# Editing a minibinder against a DUF6933 domain-containing protein

The target was a DUF6933 domain-containing protein from Burkholderiales bacterium JOSHI_001.

Target sequence: MFAIRCTKKLLVRGNLVVNPAPSPTTTVLGDWYANVLIARPQHLVLCISEKTLLPVVVAAKDLKAFPLRLSEAVELMLTRIGVPAHLVHAEMREMSQSVFAKTESRKVLGSLNDFMFHLQDGCASDTSMSLGERAMQLANMPSGAIEFAFPSEQALSLFQAKQAIEAAQSAA

Starting binder sequence: MTERFRELAKRILKELKEQGSDVLTEKDKKFLRWMAETSLSFLNAPEDRIAELGEKVMGRPKEELYEEVKQ

This is the structural model for those sequences.
């Protein structure tokens, strides 16, 4: 269970219904912040993890079904950065239920806007990259909002911490 | 970010290597390498962080490094 915290632009574009009181978040990566990007050859939704800024990029079509695309993109990203398969699977189970909500954190929104700028610029200058490749490029840029750490490493570190807790519990 | 701050990042890494010091974390070293090697601009202002890491490695106040390089 988690909230997809959408900008007003995305909520209006998709005619998405907001839940004013989301259930507690259970995902390792926390809630996800999302906005729509007008780009060629297609419009996109950029999503970032509130806890790590880990980005994913999906097509901005059939936006009522976009949560499924978000989960699929997150699965591929976590696999690509080296998260162990059983932890990826557990995260996908927690991401199977989601609600739309408003954005709350100015800091995360600021980071989303910075990534939007880089994504827009990349789309304008190079049309040959897949959406997964674009997300990986953003994931491997240092971000000031996380003290110039890298989003991919921040995400991996959370899952490594979870793995260590599991190992300690098994040994006990 | 100016080319002078990119050169400062390179200088910090060179001095760190010559010292054989472990005063910087792997995260900080990776950040400096990215700044030294990339041509991309940040929208966030990384210059203060570069000067801060310079203080740790070079033993000079970050304000001095920042102003010297900005000139």
């Amino acid at each position: 269970m988690f909230a997809i915290r959408c900008t007003k632009k995305l909520l209006v574009r998709g005619n998405l219904v907001v839940n004013p009181a989301p259930s507690p978040t259970t995902t390792v990566l926390g809630d996800w912040y999302a906005n729509v990007l007008i780009a060629r050859p297609q419009h996109l939704v950029l999503c970032i993890s509130e806890k790590t800024l880990l980005p994913v990029v999906v097509a901005a079509k059939d936006l009522k079904a976009f949560p499924l695309r978000l989960s699929e993109a997150v699965e591929l990203m976590l696999t690509r950065i080296g998260v162990p398969a059983h932890l990826v699977h557990a995260e996908m189970r927690e991401m199977s239920q989601s609600v739309f909500a408003k954005t709350e954190s100015r800091k995360v929104l600021g980071s989303l806007n910075d990534f939007m700028f880089h994504l827009q610029d990349g789309c304008a200058s190079d049309t040959s990259m897949s959406l997964g490749e674009r997300a990986m490029q953003l994931a491997n840029m240092p971000s000031g909002a996380i003290e110039f750490a890298f989003p991919s490493e921040q995400a991996l570190s959370l899952f490594q911490a979870k793995q260590a807790i599991e190992a300690a519990q098994s040994a006990a | 970010m100016t080319e002078r701050f990119r050169e400062l990042a390179k200088r910090i890494l060179k001095e760190l290597k010559e010292q054989g010091s472990d005063v910087l974390t792997e995260k900080d070293k990776k950040f400096l390498r990215w700044m030294a090697e990339t041509s991309l601009s940040f929208l966030n202002a990384p210059e203060d962080r570069i000067a801060e890491l310079g203080e740790k490695v070079m033993g000079r106040p970050k304000e001095e490094l920042y102003e010297e390089v900005k000139q």

All structures and binding effects described here were predicted by computation, not measured in experiments.

Round 1. Four edits were made to the binder: K to E at position 27, K to Y at 30, W to I at 34 and S to L at 41. In the second helix, K27 had rested on target A149, while K30 lay against target F150 and formed a salt bridge with E153. W34 had covered target M141, P142 and F150 and hydrogen-bonded to the N140 backbone. Loop residue S41 only grazed target H118. The variant underperformed in silico and was dropped. It could not be placed reliably on the target, perhaps because both a charge pair and a broad aromatic surface were removed.

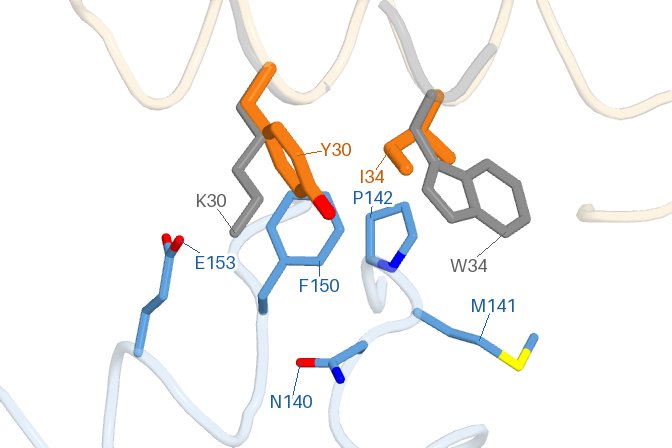
W to I at 34 and K to Y at 30, overlaid on the parent's pose near target N140, M141, P142, F150 and E153, with old side chains gray, new ones orange and target residues blue. In every panel, a dashed line is a polar contact in that particular model; some don't hold up in repeat predictions, and the text doesn't count them.

Round 2. The edits were K to Q at position 27, L to N at 43, R to H at 49 and E to A at 63. K27 had touched target A149, loop residue L43 target D114 and F117, and R49, in the third helix, target F148. E63 had no persistent contact. The combination was superior by the score and became the parent sequence. Q27 and H49 kept the same partners, N43 only brushed the target, and binder F42 gained contact with target H118. Long, positive side chains thus appeared unnecessary at 27 and 49, though no single edit could be credited.

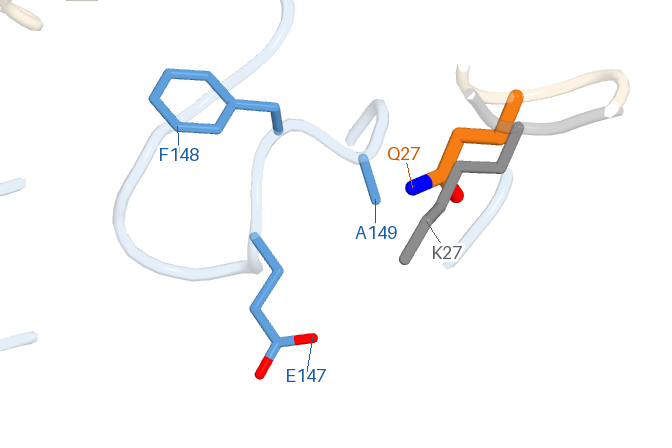
K to Q at 27, with target E147, F148 and A149.

Round 3. The sole edit was F to L at position 31, where the second helix had pressed a phenyl ring against target P142 and F148. It was predicted to be strongly deleterious and was discarded. No dependable binding pose emerged. Leucine is also hydrophobic, but it probably could not replace a flat ring stacked against proline and phenylalanine.

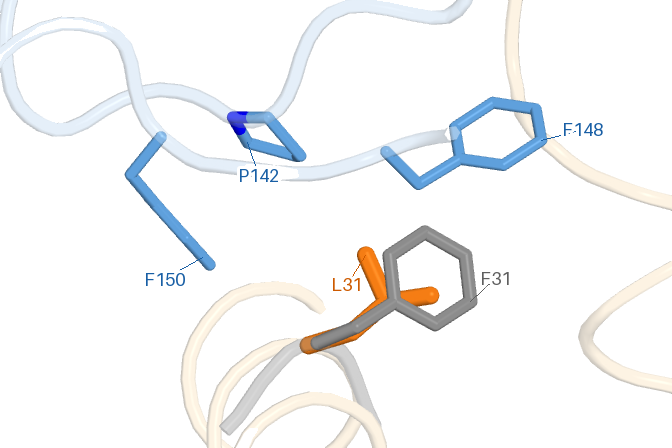
F to L at 31, with target P142, F148 and F150.

Round 4. F to Y at position 31 was paired with N to K at 44. F31 had met target P142 and F148, while N44, in the third helix, had skimmed those residues and target D114, S143 and G144. The pair was inferior by the score and was not kept. Its placement on the target was uncertain. Tyrosine's hydroxyl may have suited the nonpolar site poorly, but the lysine could also have been responsible.

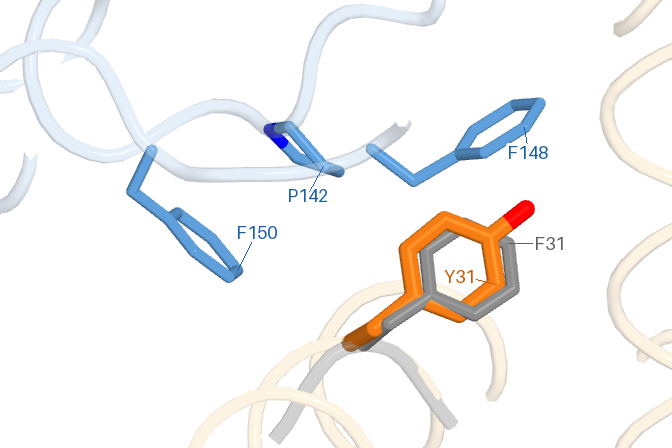
F to Y at 31, with target P142, F148 and F150.

Round 5. F to L at position 31 was combined with N to Y at 43. F31 had lain against target P142 and F148, and N43 had made slight contact with target D114, F117 and H118. This variant underperformed badly in silico and was set aside. Again there was no reliable pose. Because L31 alone had done much the same, the result showed only that Y43 did not rescue it.

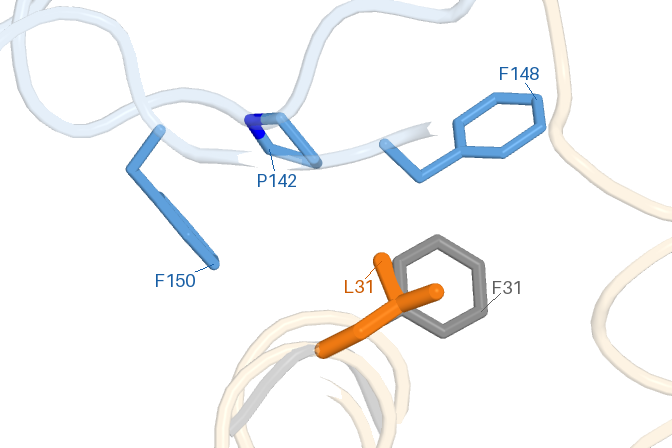
F to L at 31, beside target P142, F148 and F150.

Round 6. The edits were K to R at position 30 and S to M at 41. K30 had touched target F150 and paired with E153, and S41 had grazed target H118. Together the edits were predicted to be neutral, so the parent sequence stood. R30 preserved lysine's contacts and added a hydrogen bond to target N140, while M41 remained marginal. Either positive side chain seemed able to serve at 30.

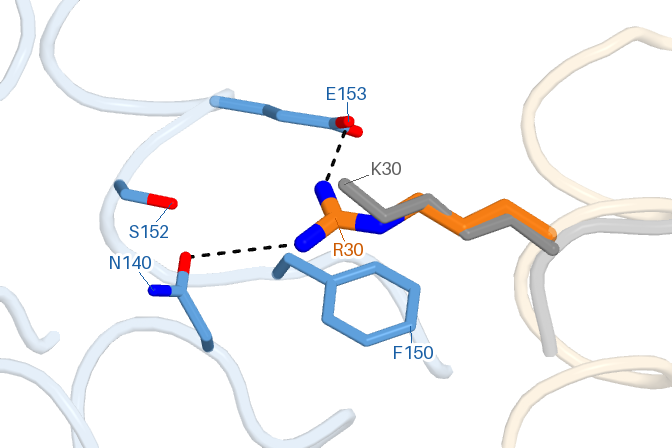
K to R at 30, with target N140, F150, S152 and E153.

Round 7. The edit was P to H at position 46, in the third helix, where proline had only lightly touched target F148. It outperformed the parent sequence in silico and was adopted. H46 lay against target M141 and F148 and hydrogen-bonded to the P142 backbone. Binder S39 and S41 gained hydrogen bonds to target Q137 and D121, respectively, and binder A45 reached F148. Binder K30 lost its packing against target E153, as did F42 against H118. Histidine offers both a ring and a hydrogen-bond donor, which probably helped seat this helix and the preceding loop.

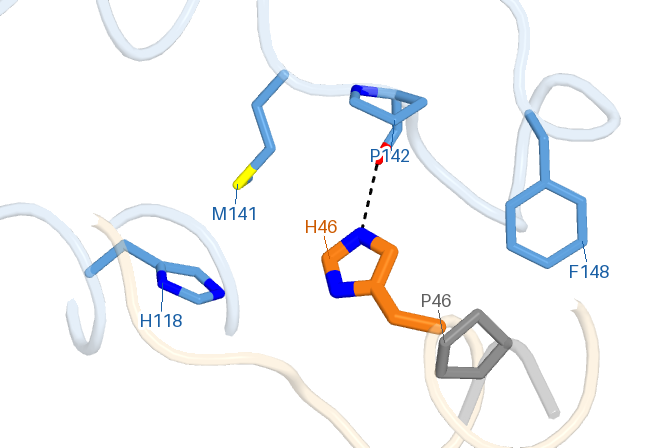
P to H at 46, with target H118, M141, P142 and F148.

Round 8. The edit was K to I at position 29, a second-helix site without lasting target contact. The score was essentially unchanged, and lysine was retained. I29 did not engage the target either, which likely explained the indifference.

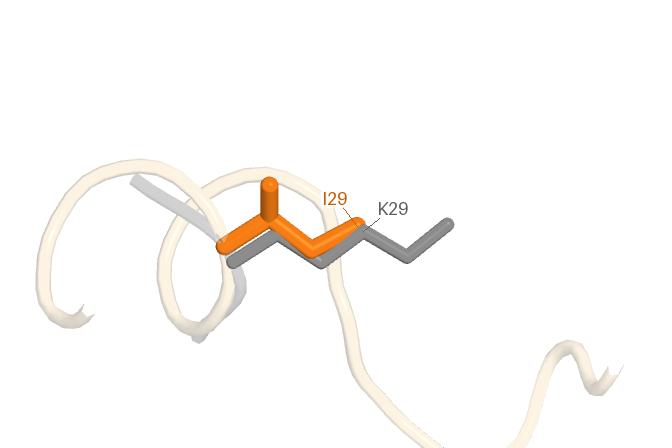
K to I at 29, with no target residue near enough to draw.

Round 9. Q to E at position 27 accompanied H to K at 46. Q27 had touched target A149 and by now hydrogen-bonded to the E147 backbone. H46 had contacted target M141 and F148 and bonded to the P142 backbone. Predicted to be severely deleterious, the pair was rejected. E27 lost its hydrogen bond and barely reached A149. K46 kept the backbone bond and touched M141 and P142, but not F148. Binder S39, L40 and S41 lost their contacts with target Q137, M141 and D121, respectively. Glutamate cannot donate a hydrogen bond as glutamine does, and lysine lacks a ring, so either edit may have contributed.

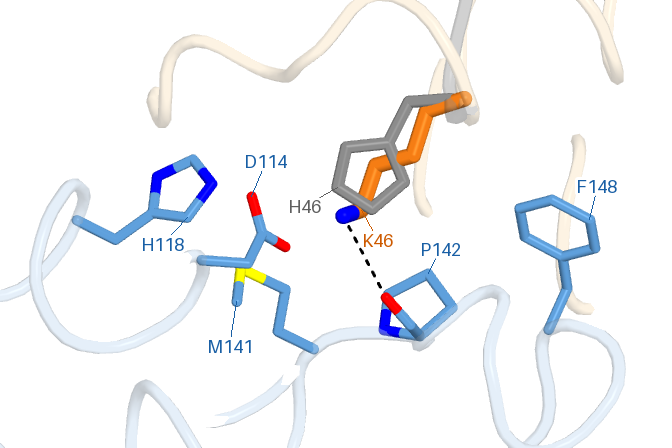
H to K at 46, with target D114, H118, M141, P142 and F148.

Round 10. The edits were I to V at position 50, in the third helix, and K to A at 62, in the fourth. Neither old residue had consistently touched the target. The variant proved superior by the score and became the parent sequence. The new residues also stayed clear of the target, although binder N43 now settled against target H118. Any effect was presumably indirect, as the contacts offered little explanation.

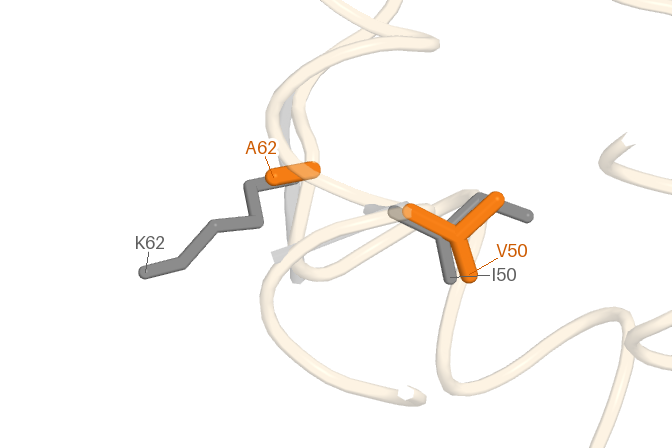
I to V at 50 and K to A at 62, with no target residue near enough to draw.

Round 11. The edits were W to F at position 34, S to Y at 39, A to V at 45 and H to W at 46. On the target, W34 had covered M141, P142 and F150, S39 had hydrogen-bonded to Q137, and A45 had touched F148. H46 had met M141 and bonded to the P142 backbone. The set was far inferior by the score and was abandoned. No credible pose was found. Shrinking one ring while enlarging three other interface residues may have spoiled the fit.

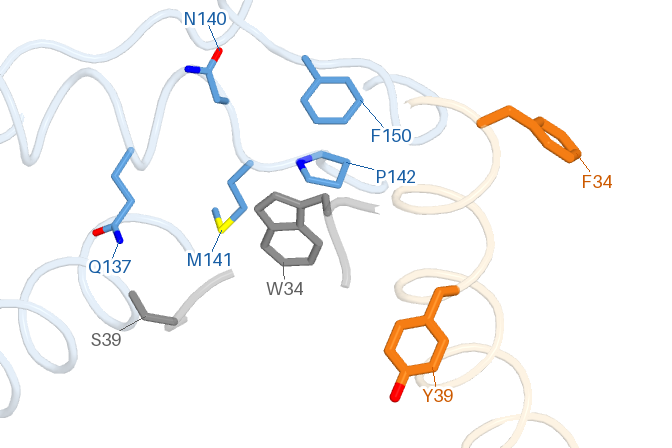
W to F at 34 and S to Y at 39, overlaid on the parent's pose near target Q137, N140, M141, P142 and F150.

Round 12. M to S at position 1 was made with N to D at 43. M1 had no regular target contact, whereas N43 had rested on target H118. The edits were predicted to be beneficial and were carried forward. S1 remained uninvolved, but D43 kept the contact with H118 and added a hydrogen bond to it. A carboxylate is a good acceptor for histidine, making D43 the likelier cause, although it was not tested alone.

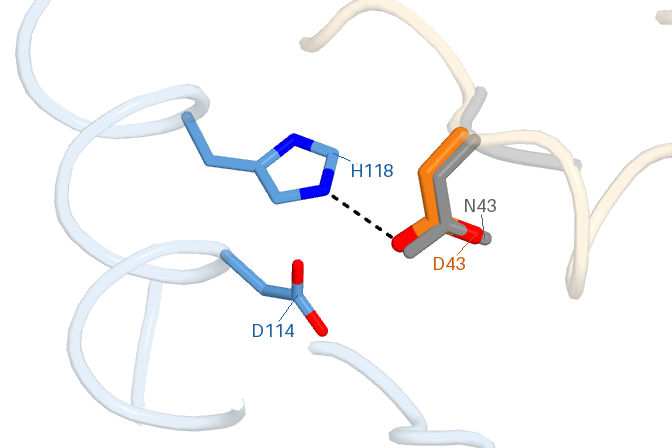
N to D at 43, with target D114 and H118.

Round 13. The edits were K to N at position 30 and S to H at 41. K30 had touched target F150 and paired with E153, and S41 had hydrogen-bonded to target D121. The variant underperformed in silico, leaving the parent sequence in place. H41 kept the bond and also leaned on D121, but N30 lost the salt bridge and barely reached F150. Binder W34 lost its packing on target F150, as did D43 on H118. The short, uncharged asparagine was a plausible cause, though histidine's bulk could have mattered.

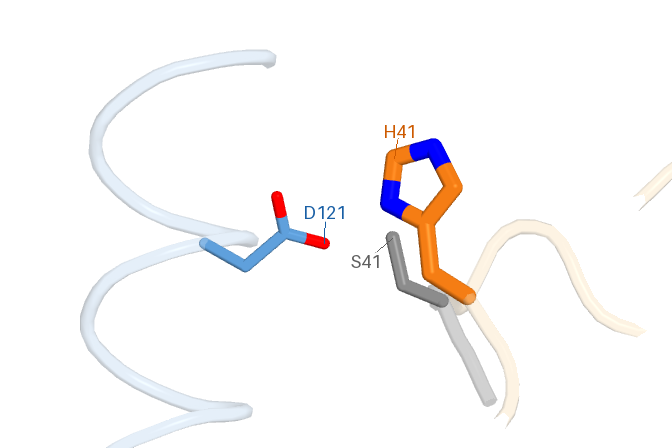
S to H at 41, with target D121.

Round 14. Q to M at position 27 was paired with S to P at 41. Q27 had rested on target A149, and S41 had bonded to target D121. The prediction was deleterious, and neither edit was kept. M27 shifted to target F150. P41 touched target F117, H118 and D121 and hydrogen-bonded to H118 through its backbone, but the bond to D121 was gone. The added packing may not have repaid the loss of serine's hydroxyl or glutamine's amide.

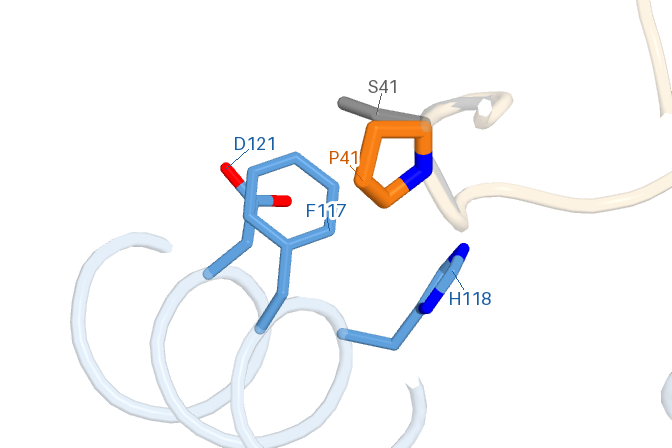
S to P at 41, with target F117, H118 and D121.

Round 15. The edits were L to Y at position 40, F to A at 42, D to E at 43 and H to F at 49. On the target, L40 had lain against Q137 and M141, F42 had grazed H118, D43 had bonded to H118, and H49 had touched F148. The variant was markedly inferior by the score and was discarded. Y40 and F49 kept the same partners, while A42 lost contact. E43 still bonded to H118 but came close to the like-charged target D114. Binder S39 and S41 lost their hydrogen bonds, and H46 left target M141. Charge repulsion or the larger Y40 may have displaced the loop.

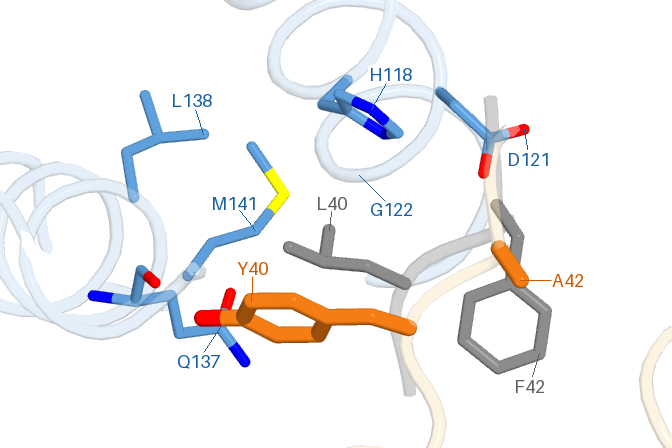
L to Y at 40 and F to A at 42, with target H118, D121, G122, Q137, L138 and M141.

The best design came from round 12 and carried the edits of rounds 2, 7, 10 and 12. It far outperformed the starting binder in silico, and its interface was predicted with confidence.

Final binder sequence: STERFRELAKRILKELKEQGSDVLTEQDKKFLRWMAETSLSFDNAHEDHVAELGEKVMGRPAAELYEEVKQ

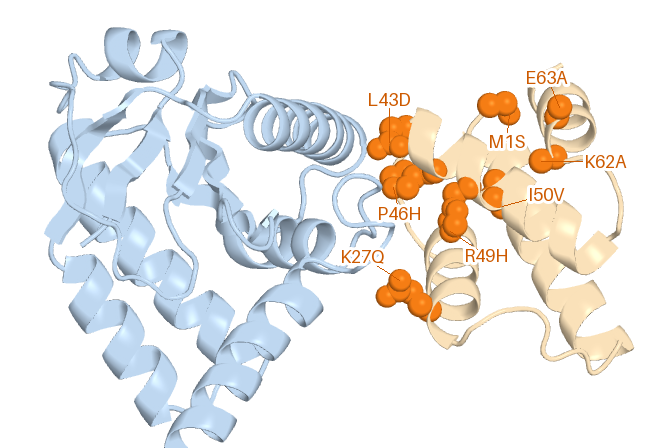
The final complex, with the target pale blue, the binder pale orange and side chains that differ from the start shown as orange spheres.

The predictions favored rings against the target's nonpolar patch of M141, P142, F148 and F150: binder F31, W34 and H46, with H46 also bonding to the P142 backbone. Single edits supported F31 and H46, while the evidence for the other positions came from contacts and combined edits. Binder A45 and H49 bordered target F148, L40 covered Q137 and M141, and Q27 rested on A149. Around this core, the models favored lysine or arginine at 30 for target E153, small hydrogen-bonding serines at 39 and 41 for target Q137 and D121, and a short aspartate at 43 for target H118. They argued most clearly against leucine at 31. More tentatively, they disfavored tyrosine at 31, glutamate at 27, losing the charge at 30, shrinking W34, replacing H46 with lysine or tryptophan, crowding the loop, and extending an acid from 43 toward target D114.